# Varying a minibinder against a Chlamydiia ASPIC/UnbV domain-containing protein

A methionine at the end of a target helix is the landmark of this site, with a tryptophan and several lysines nearby. The target is an ASPIC/UnbV domain-containing protein from Chlamydiia, possibly a single domain of it, and the binder is a 64-residue miniprotein. All structures here are computed, and each mutation's effect is judged from the predicted interface, with nothing measured.

Target sequence: MNINFNDLPWHDANLKYIHIDRSDPGNQDIVKILVEWPDGLASIIEFHDCYALKANMNFGIVANESILAAECLMDSDELNLIHSKWLKMGAKLKSLKCFSINTNSTNSTIDIFAKSYEIKDFHSE

Starting binder: MSERNIKTPLGFRMRLIVREDGDDVEVVDEVKDDDGELSVERLVNEEAREYLADFLEAYEELTQ

Structure prediction before any mutation:
């Protein structure tokens, strides 16, 4: 991976879809998003070993899901709460991260709690 | 002796087993770590009851 998640050109990118694959829970817990970057190119970002997806979206607002900011958080109040609860259940999830995406006009918040991600070029052909 | 399994999720991330025999209780919590290795916590009686209470509270809060 040549570029950090935080250094991707998130501002004014468009979130096009979210795909959830829990076809084999525990072994296949994947969230995929399609992002159209400001330069017009697109990527699929796959989040692996997902423990939670928390989304608040406003579909009544007729606007693109234009991204204001996105960030990979290794340490946050929400992540620490999740860590502590899983620890009470016996799990030490030190590799778990929060991938947070916020949109502008639609005021969507999408938090993906996953161990890792990968980026794949999207081609519509 | 009675046994119940509180299985979360079936893909071997975690298995909680509770065994009761009269006033005796045993809790076994089997958890896969980040490297895929199995970690096992085995507790009896007072420690098991405390662990189970904490476990169920955390599980309920995570699933709200």

At the outset, the binder's helix lies against target Lys85, Trp86, Lys88 and Met89, while its strands and a loop reach the surrounding surface. Each round mutates the template, meaning the highest-ranked binder so far.

## Round 1: Phe55Ile

Phe55, on the binder's helix, rests against target Met89. Replacing it with isoleucine gives a predicted loss, and the template stays as it is. The variant has no reliably placed complex, so its contacts cannot be read. A shorter, branched side chain may cover the methionine less well than a flat ring does.

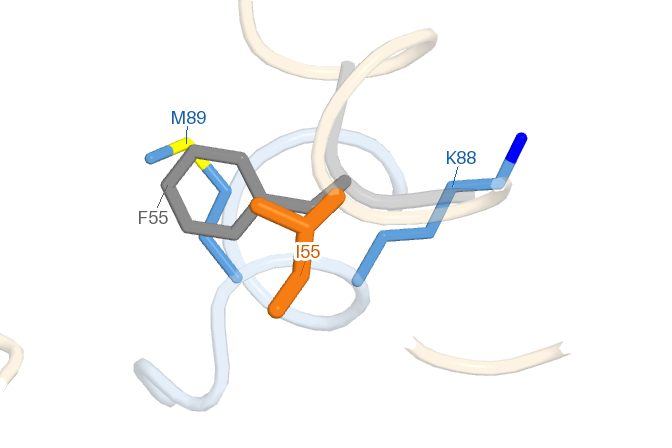
Phe55Ile beside target Lys88 and Met89, with the old side chain in gray, the new one in orange and target residues in blue. Throughout, dashed lines are the polar contacts of just the one model drawn; the text goes by what most predictions agree on, which may be fewer bonds.

## Round 2: Val31Tyr

Tyrosine replaces Val31, which sits on the binder's third strand against target Gly90 and Ala91. The variant ranks lower, and its position on the target is uncertain. These small loop residues allow a close approach, which probably leaves little room for a large ring.

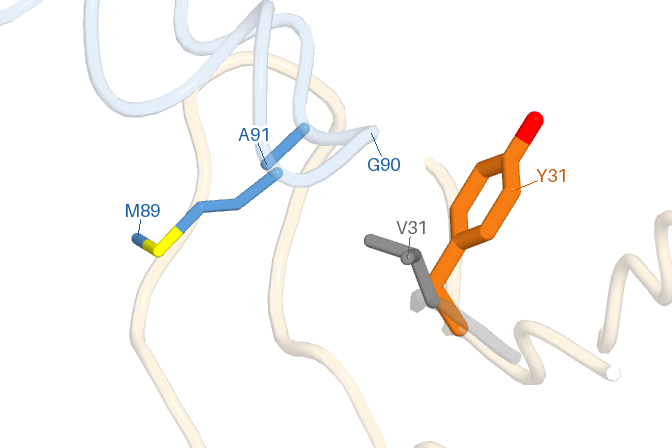
Val31Tyr, laid onto the earlier design's pose, with target Met89, Gly90 and Ala91.

## Round 3: Phe55His

Binder Phe55, the ring next to target Met89, now becomes histidine. The result is a predicted loss, with no dependable binding geometry. Histidine is aromatic but smaller and more polar. Taken with isoleucine, it suggests that this position favors a broad, nonpolar face.

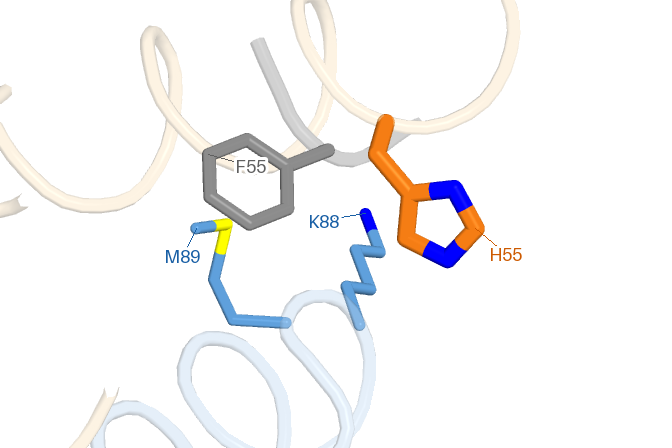
Phe55His with target Lys88 and Met89.

## Round 4: Leu10Ser/Asp29Asn

Leu10, in a binder loop, has no consistent target partner, and binder Asp29, on the third strand, only grazes target Met89 and Gly90. Changing them to serine and asparagine brings a large predicted gain, and this variant becomes the template.

The binder shifts on the target. Ser10 lies against target Asp49 and Lys115 and hydrogen-bonds to target Tyr51 and Lys115, while Asn29 hydrogen-bonds to the backbone of target Met89. Binder Thr8 also joins the interface, contacting target Tyr51 and Trp86 and forming a hydrogen bond with the tyrosine. In exchange, binder Arg13 loses its salt bridge to target Asp29 and its contact with target Tyr51, and binder Val31 draws back from target Gly90.

A small hydroxyl plausibly suits this polar patch, and an amide can donate a hydrogen bond to a backbone carbonyl where a charged aspartate cannot. Because the mutations arrive together, neither can be credited alone.

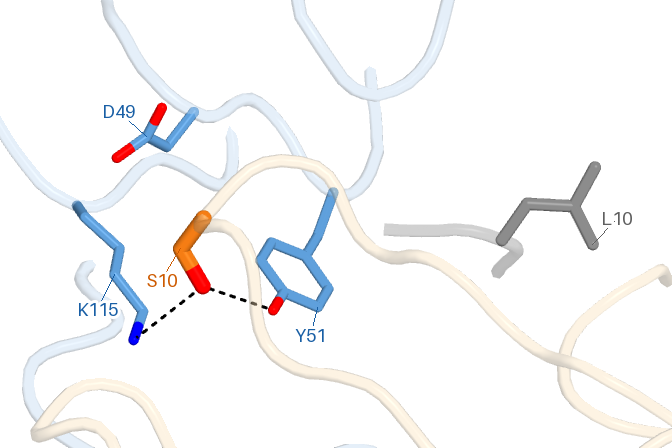
Leu10Ser, with the old binder laid onto the new pose, near target Asp49, Tyr51 and Lys115.

## Round 5: Ala58Ile

Ala58, on the binder's helix, nestles among target Lys85, Lys88 and Met89. With isoleucine there, the design ranks far lower and cannot be placed with confidence. The helices likely approach so closely that a methyl group fits and a bulky branch does not.

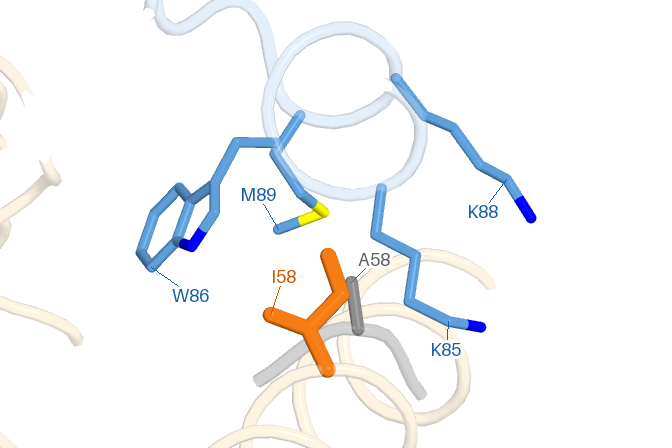
Ala58Ile with target Lys85, Trp86, Lys88 and Met89.

## Round 6: Glu61Lys

This mutation reverses the charge of binder Glu61, a helix residue lying along target Lys85. A large predicted loss follows, and no trustworthy complex emerges. The template lacks the salt bridge that the starting design has here, but a positive charge facing target Lys85, with Lys88 nearby, could still be repelled.

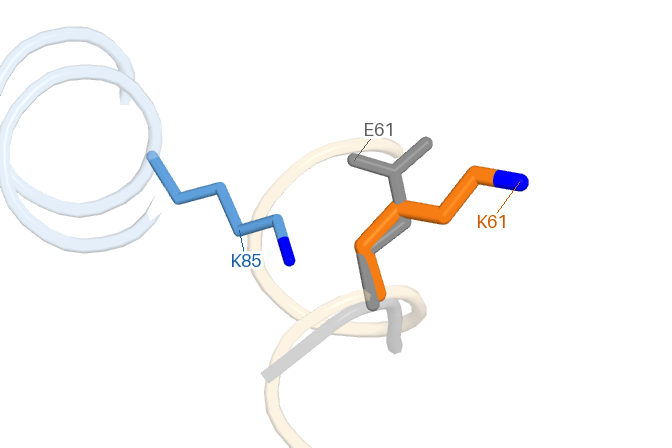
Glu61Lys with target Lys85.

## Round 7: Val31Ser

In the current template, binder Val31 only brushes target Gly90 and Ala91. Serine in its place ranks lower. It contacts target Gly90 and hydrogen-bonds to its backbone, but binder Thr8 loses its hydrogen bond to target Tyr51, and binder Ser10 parts from target Asp49. The local bond seems to come at the expense of the fit elsewhere.

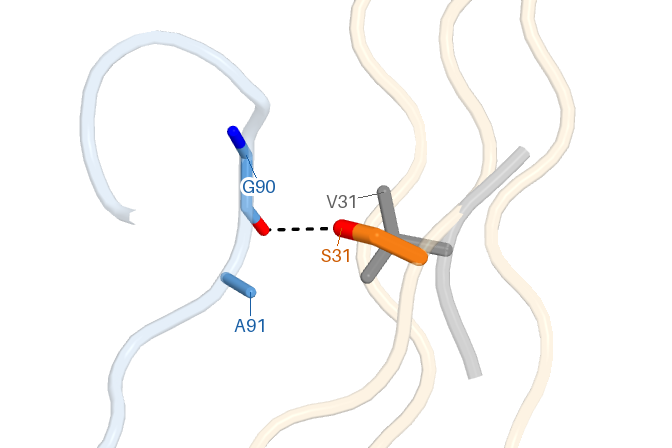
Val31Ser with target Gly90 and Ala91.

## Round 8: Asp35Pro

Proline replaces Asp35, a binder loop residue that forms a salt bridge with target Lys94. This is a predicted loss. The proline finds no lasting partner and binder Met14 leaves target Ala91, although binder Gly11 gains a backbone hydrogen bond with target Gly26 and binder Val31 meets target Gly90. Either the missing charge or proline's restriction of the loop could be responsible.

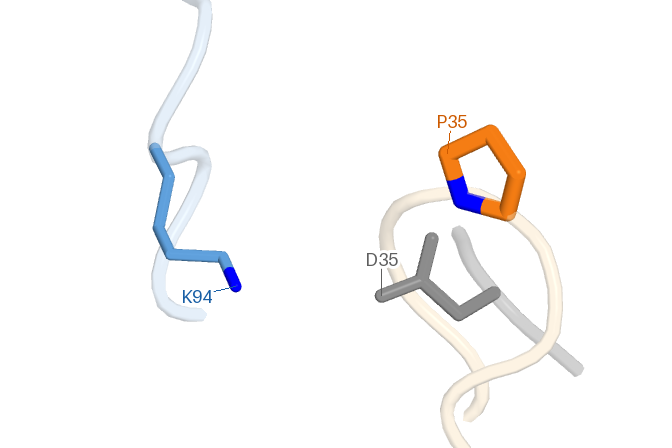
Asp35Pro with target Lys94.

## Round 9: Ser10Lys/Phe55Ile

Binder Ser10 engages target Asp49, Tyr51 and Lys115, and binder Phe55 covers target Met89. Substituting lysine and isoleucine puts the design far lower in rank, with its placement unresolved. Lysine may crowd the serine's niche and repel target Lys115. However, Phe55Ile alone is unfavorable in round 1, so the lysine's share of the loss is unknown.

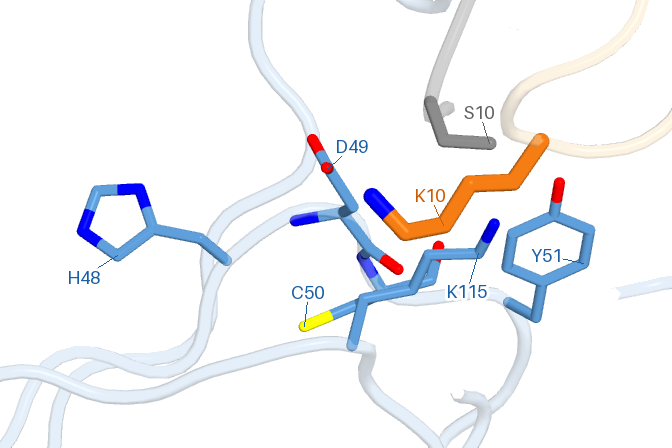
Ser10Lys, laid onto the earlier design's pose, with target His48, Asp49, Cys50, Tyr51 and Lys115.

## Round 10: Ala58Val

Valine takes the place of binder Ala58, amid target Lys85, Lys88 and Met89. The predicted loss is large, and the binder has no well-defined position. Even this modest enlargement appears to be too much, and valine is also less suited to a helix than alanine.

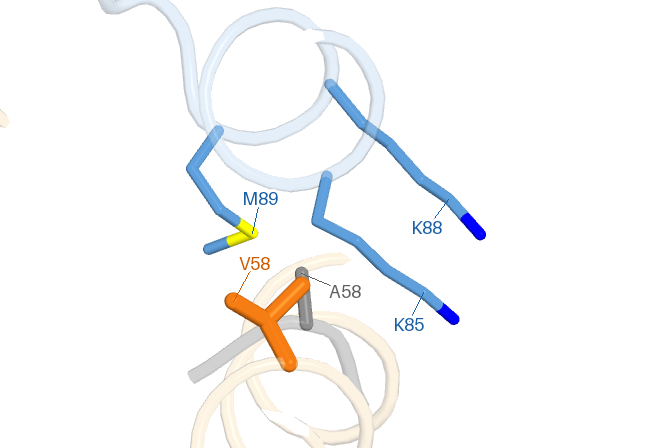
Ala58Val with target Lys85, Lys88 and Met89.

## Round 11: Asp34Glu

Asp34, in a binder loop, forms a salt bridge with target Lys115. Lengthened to glutamate, it yields a design that ranks higher and becomes the template. The salt bridge persists and binder Val31 settles against target Gly90. Meanwhile, binder Ser10 loses its hydrogen bond to target Lys115, and binder Asp35 its salt bridge to target Lys94. Extra reach may let the loop sit more comfortably, but the contacts do not clearly explain the gain.

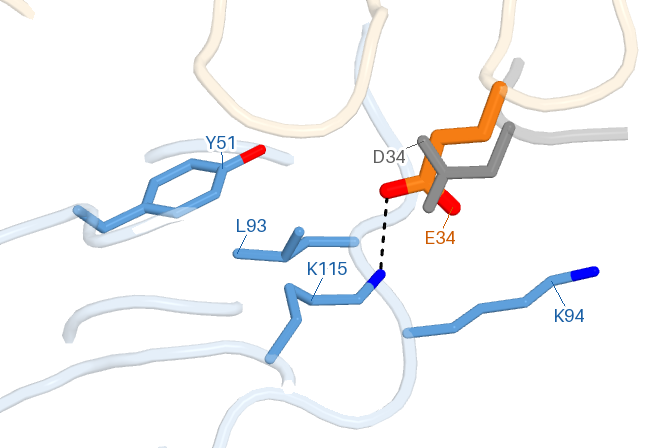
Asp34Glu with target Tyr51, Leu93, Lys94 and Lys115.

## Round 12: Thr8Val

Thr8, on the binder's first strand, touches target Tyr51 and Trp86 and hydrogen-bonds to the tyrosine. Valine keeps nearly the same shape, with a methyl in place of the hydroxyl. The variant ranks far lower and gives no reliable complex. So small a change points to the hydroxyl, and probably its hydrogen bond, as the important feature.

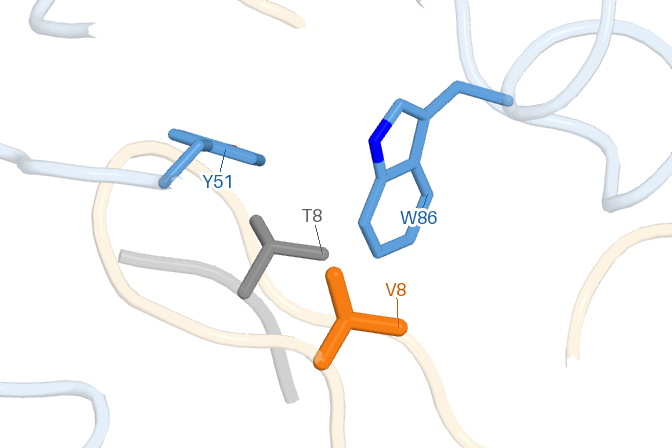
Thr8Val with target Tyr51 and Trp86.

## Round 13: Phe12Trp

Phe12, on the binder's second strand, lies over target Ala91 and Leu93. Tryptophan here produces a predicted gain and is carried into the template. It keeps those contacts and extends to target Lys92. Elsewhere, binder Lys7 now meets target Gly26 and hydrogen-bonds to target Asn27, while binder Met14 loses touch with target Met89. The wider ring likely helps by covering more of the target loop.

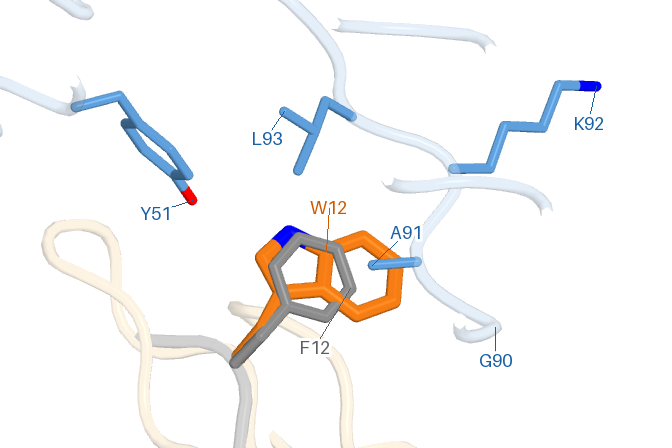
Phe12Trp with target Tyr51, Gly90, Ala91, Lys92 and Leu93.

## Round 14: Ala58Val

Binder Ala58, still facing target Lys85, Lys88 and Met89, becomes valine in a template that now carries Glu34 and Trp12. The outcome is again a large predicted loss. This time the contacts can be read: valine keeps alanine's neighbors, but binder Leu62 loses target Lys85 and binder Ile6 picks up target Met89. That pattern is consistent with added bulk nudging the helix out of place.

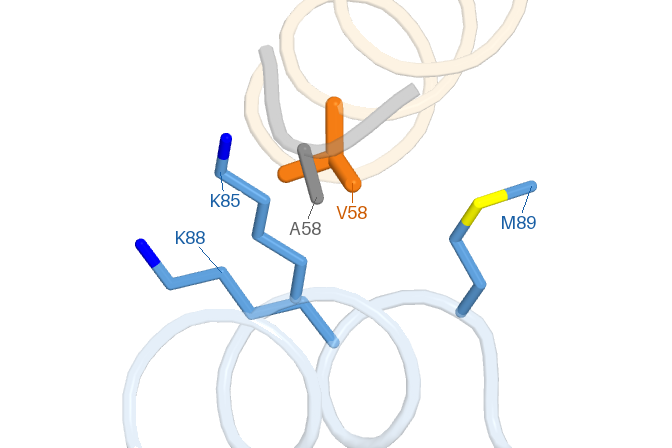
Ala58Val with target Lys85, Lys88 and Met89.

## Round 15: Phe55Tyr/Leu62Phe

On the binder's helix, Phe55 contacts target Met89, and Leu62 contacts target Lys85 and Trp86. With tyrosine and phenylalanine in their respective places, the design ranks lower. Both keep their partners, and Phe62 also reaches target Met89. Binder Ile6, Met14 and Asp54 gain contacts with target Met89, Gly90 and Lys88, respectively. These additions leave the loss unexplained. A partly buried hydroxyl or a crowded ring is possible, and the round does not separate them.

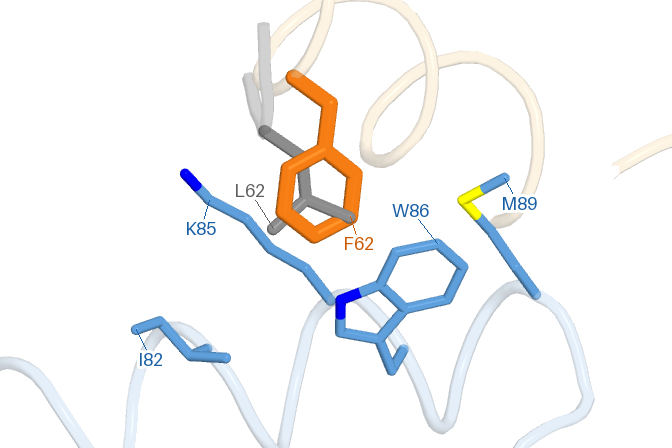
Leu62Phe with target Ile82, Lys85, Trp86 and Met89.

## Round 16: Lys7Ala/Tyr51Phe

Lys7, on the binder's first strand, touches target Gly26 and hydrogen-bonds to target Asn27. The binder's own Tyr51, on its helix, skims target Lys88, Met89 and Gly90. Mutating them to alanine and phenylalanine causes a large predicted loss. Ala7 has no stable contact, and Phe51 retains only a faint one with target Lys88. Losing the lysine's interactions is a plausible cause, though removing the tyrosine's hydroxyl may also matter.

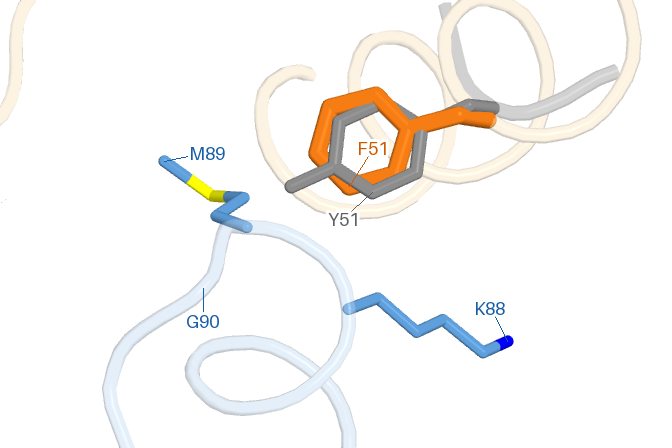
Binder Tyr51Phe with target Lys88, Met89 and Gly90.

## The resulting design and what the target favors

The best design is the template from round 13, carrying Leu10Ser/Phe12Trp/Asp29Asn/Asp34Glu. It ranks far higher than the start, and its interface is predicted with confidence.

Final binder: MSERNIKTPSGWRMRLIVREDGDDVEVVNEVKDEDGELSVERLVNEEAREYLADFLEAYEELTQ

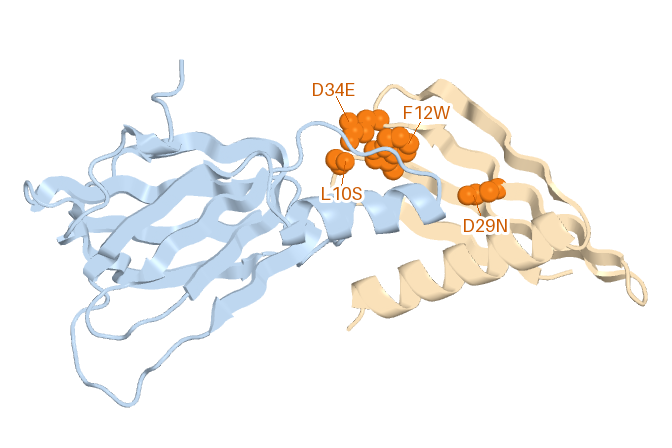
The whole final complex, with the target in pale blue, the binder in pale orange and the side chains that differ from the start as orange spheres.

Along the target helix bearing Lys85, Trp86, Lys88 and Met89, the predictions favor a close, mostly nonpolar fit. The binder supplies phenylalanine at 55, a small alanine at 58 and leucine at 62, supported by Tyr59, with glutamate at 61 beside target Lys85.

Around target Asp49, Tyr51 and Lys115, they favor polar partners: small hydroxyl-bearing residues at binder positions 8 and 10, and glutamate over aspartate at 34. The target stretch from Met89 to Leu93 is best matched by tryptophan at binder position 12, valine at 31 and a hydrogen-bonding amide at 29, while binder Lys7 reaches target Gly26 and Asn27. The evidence for positions 7, 10, 29 and 62 comes only from paired mutations.

The predictions disfavor larger, branched residues at binder position 58, a positive charge at 61, loss of the hydroxyl at 8, isoleucine or histidine at 55, tyrosine or serine at 31, and proline at 35. They also caution against judging a mutation by the contacts it adds, since several variants gain new ones and still rank lower.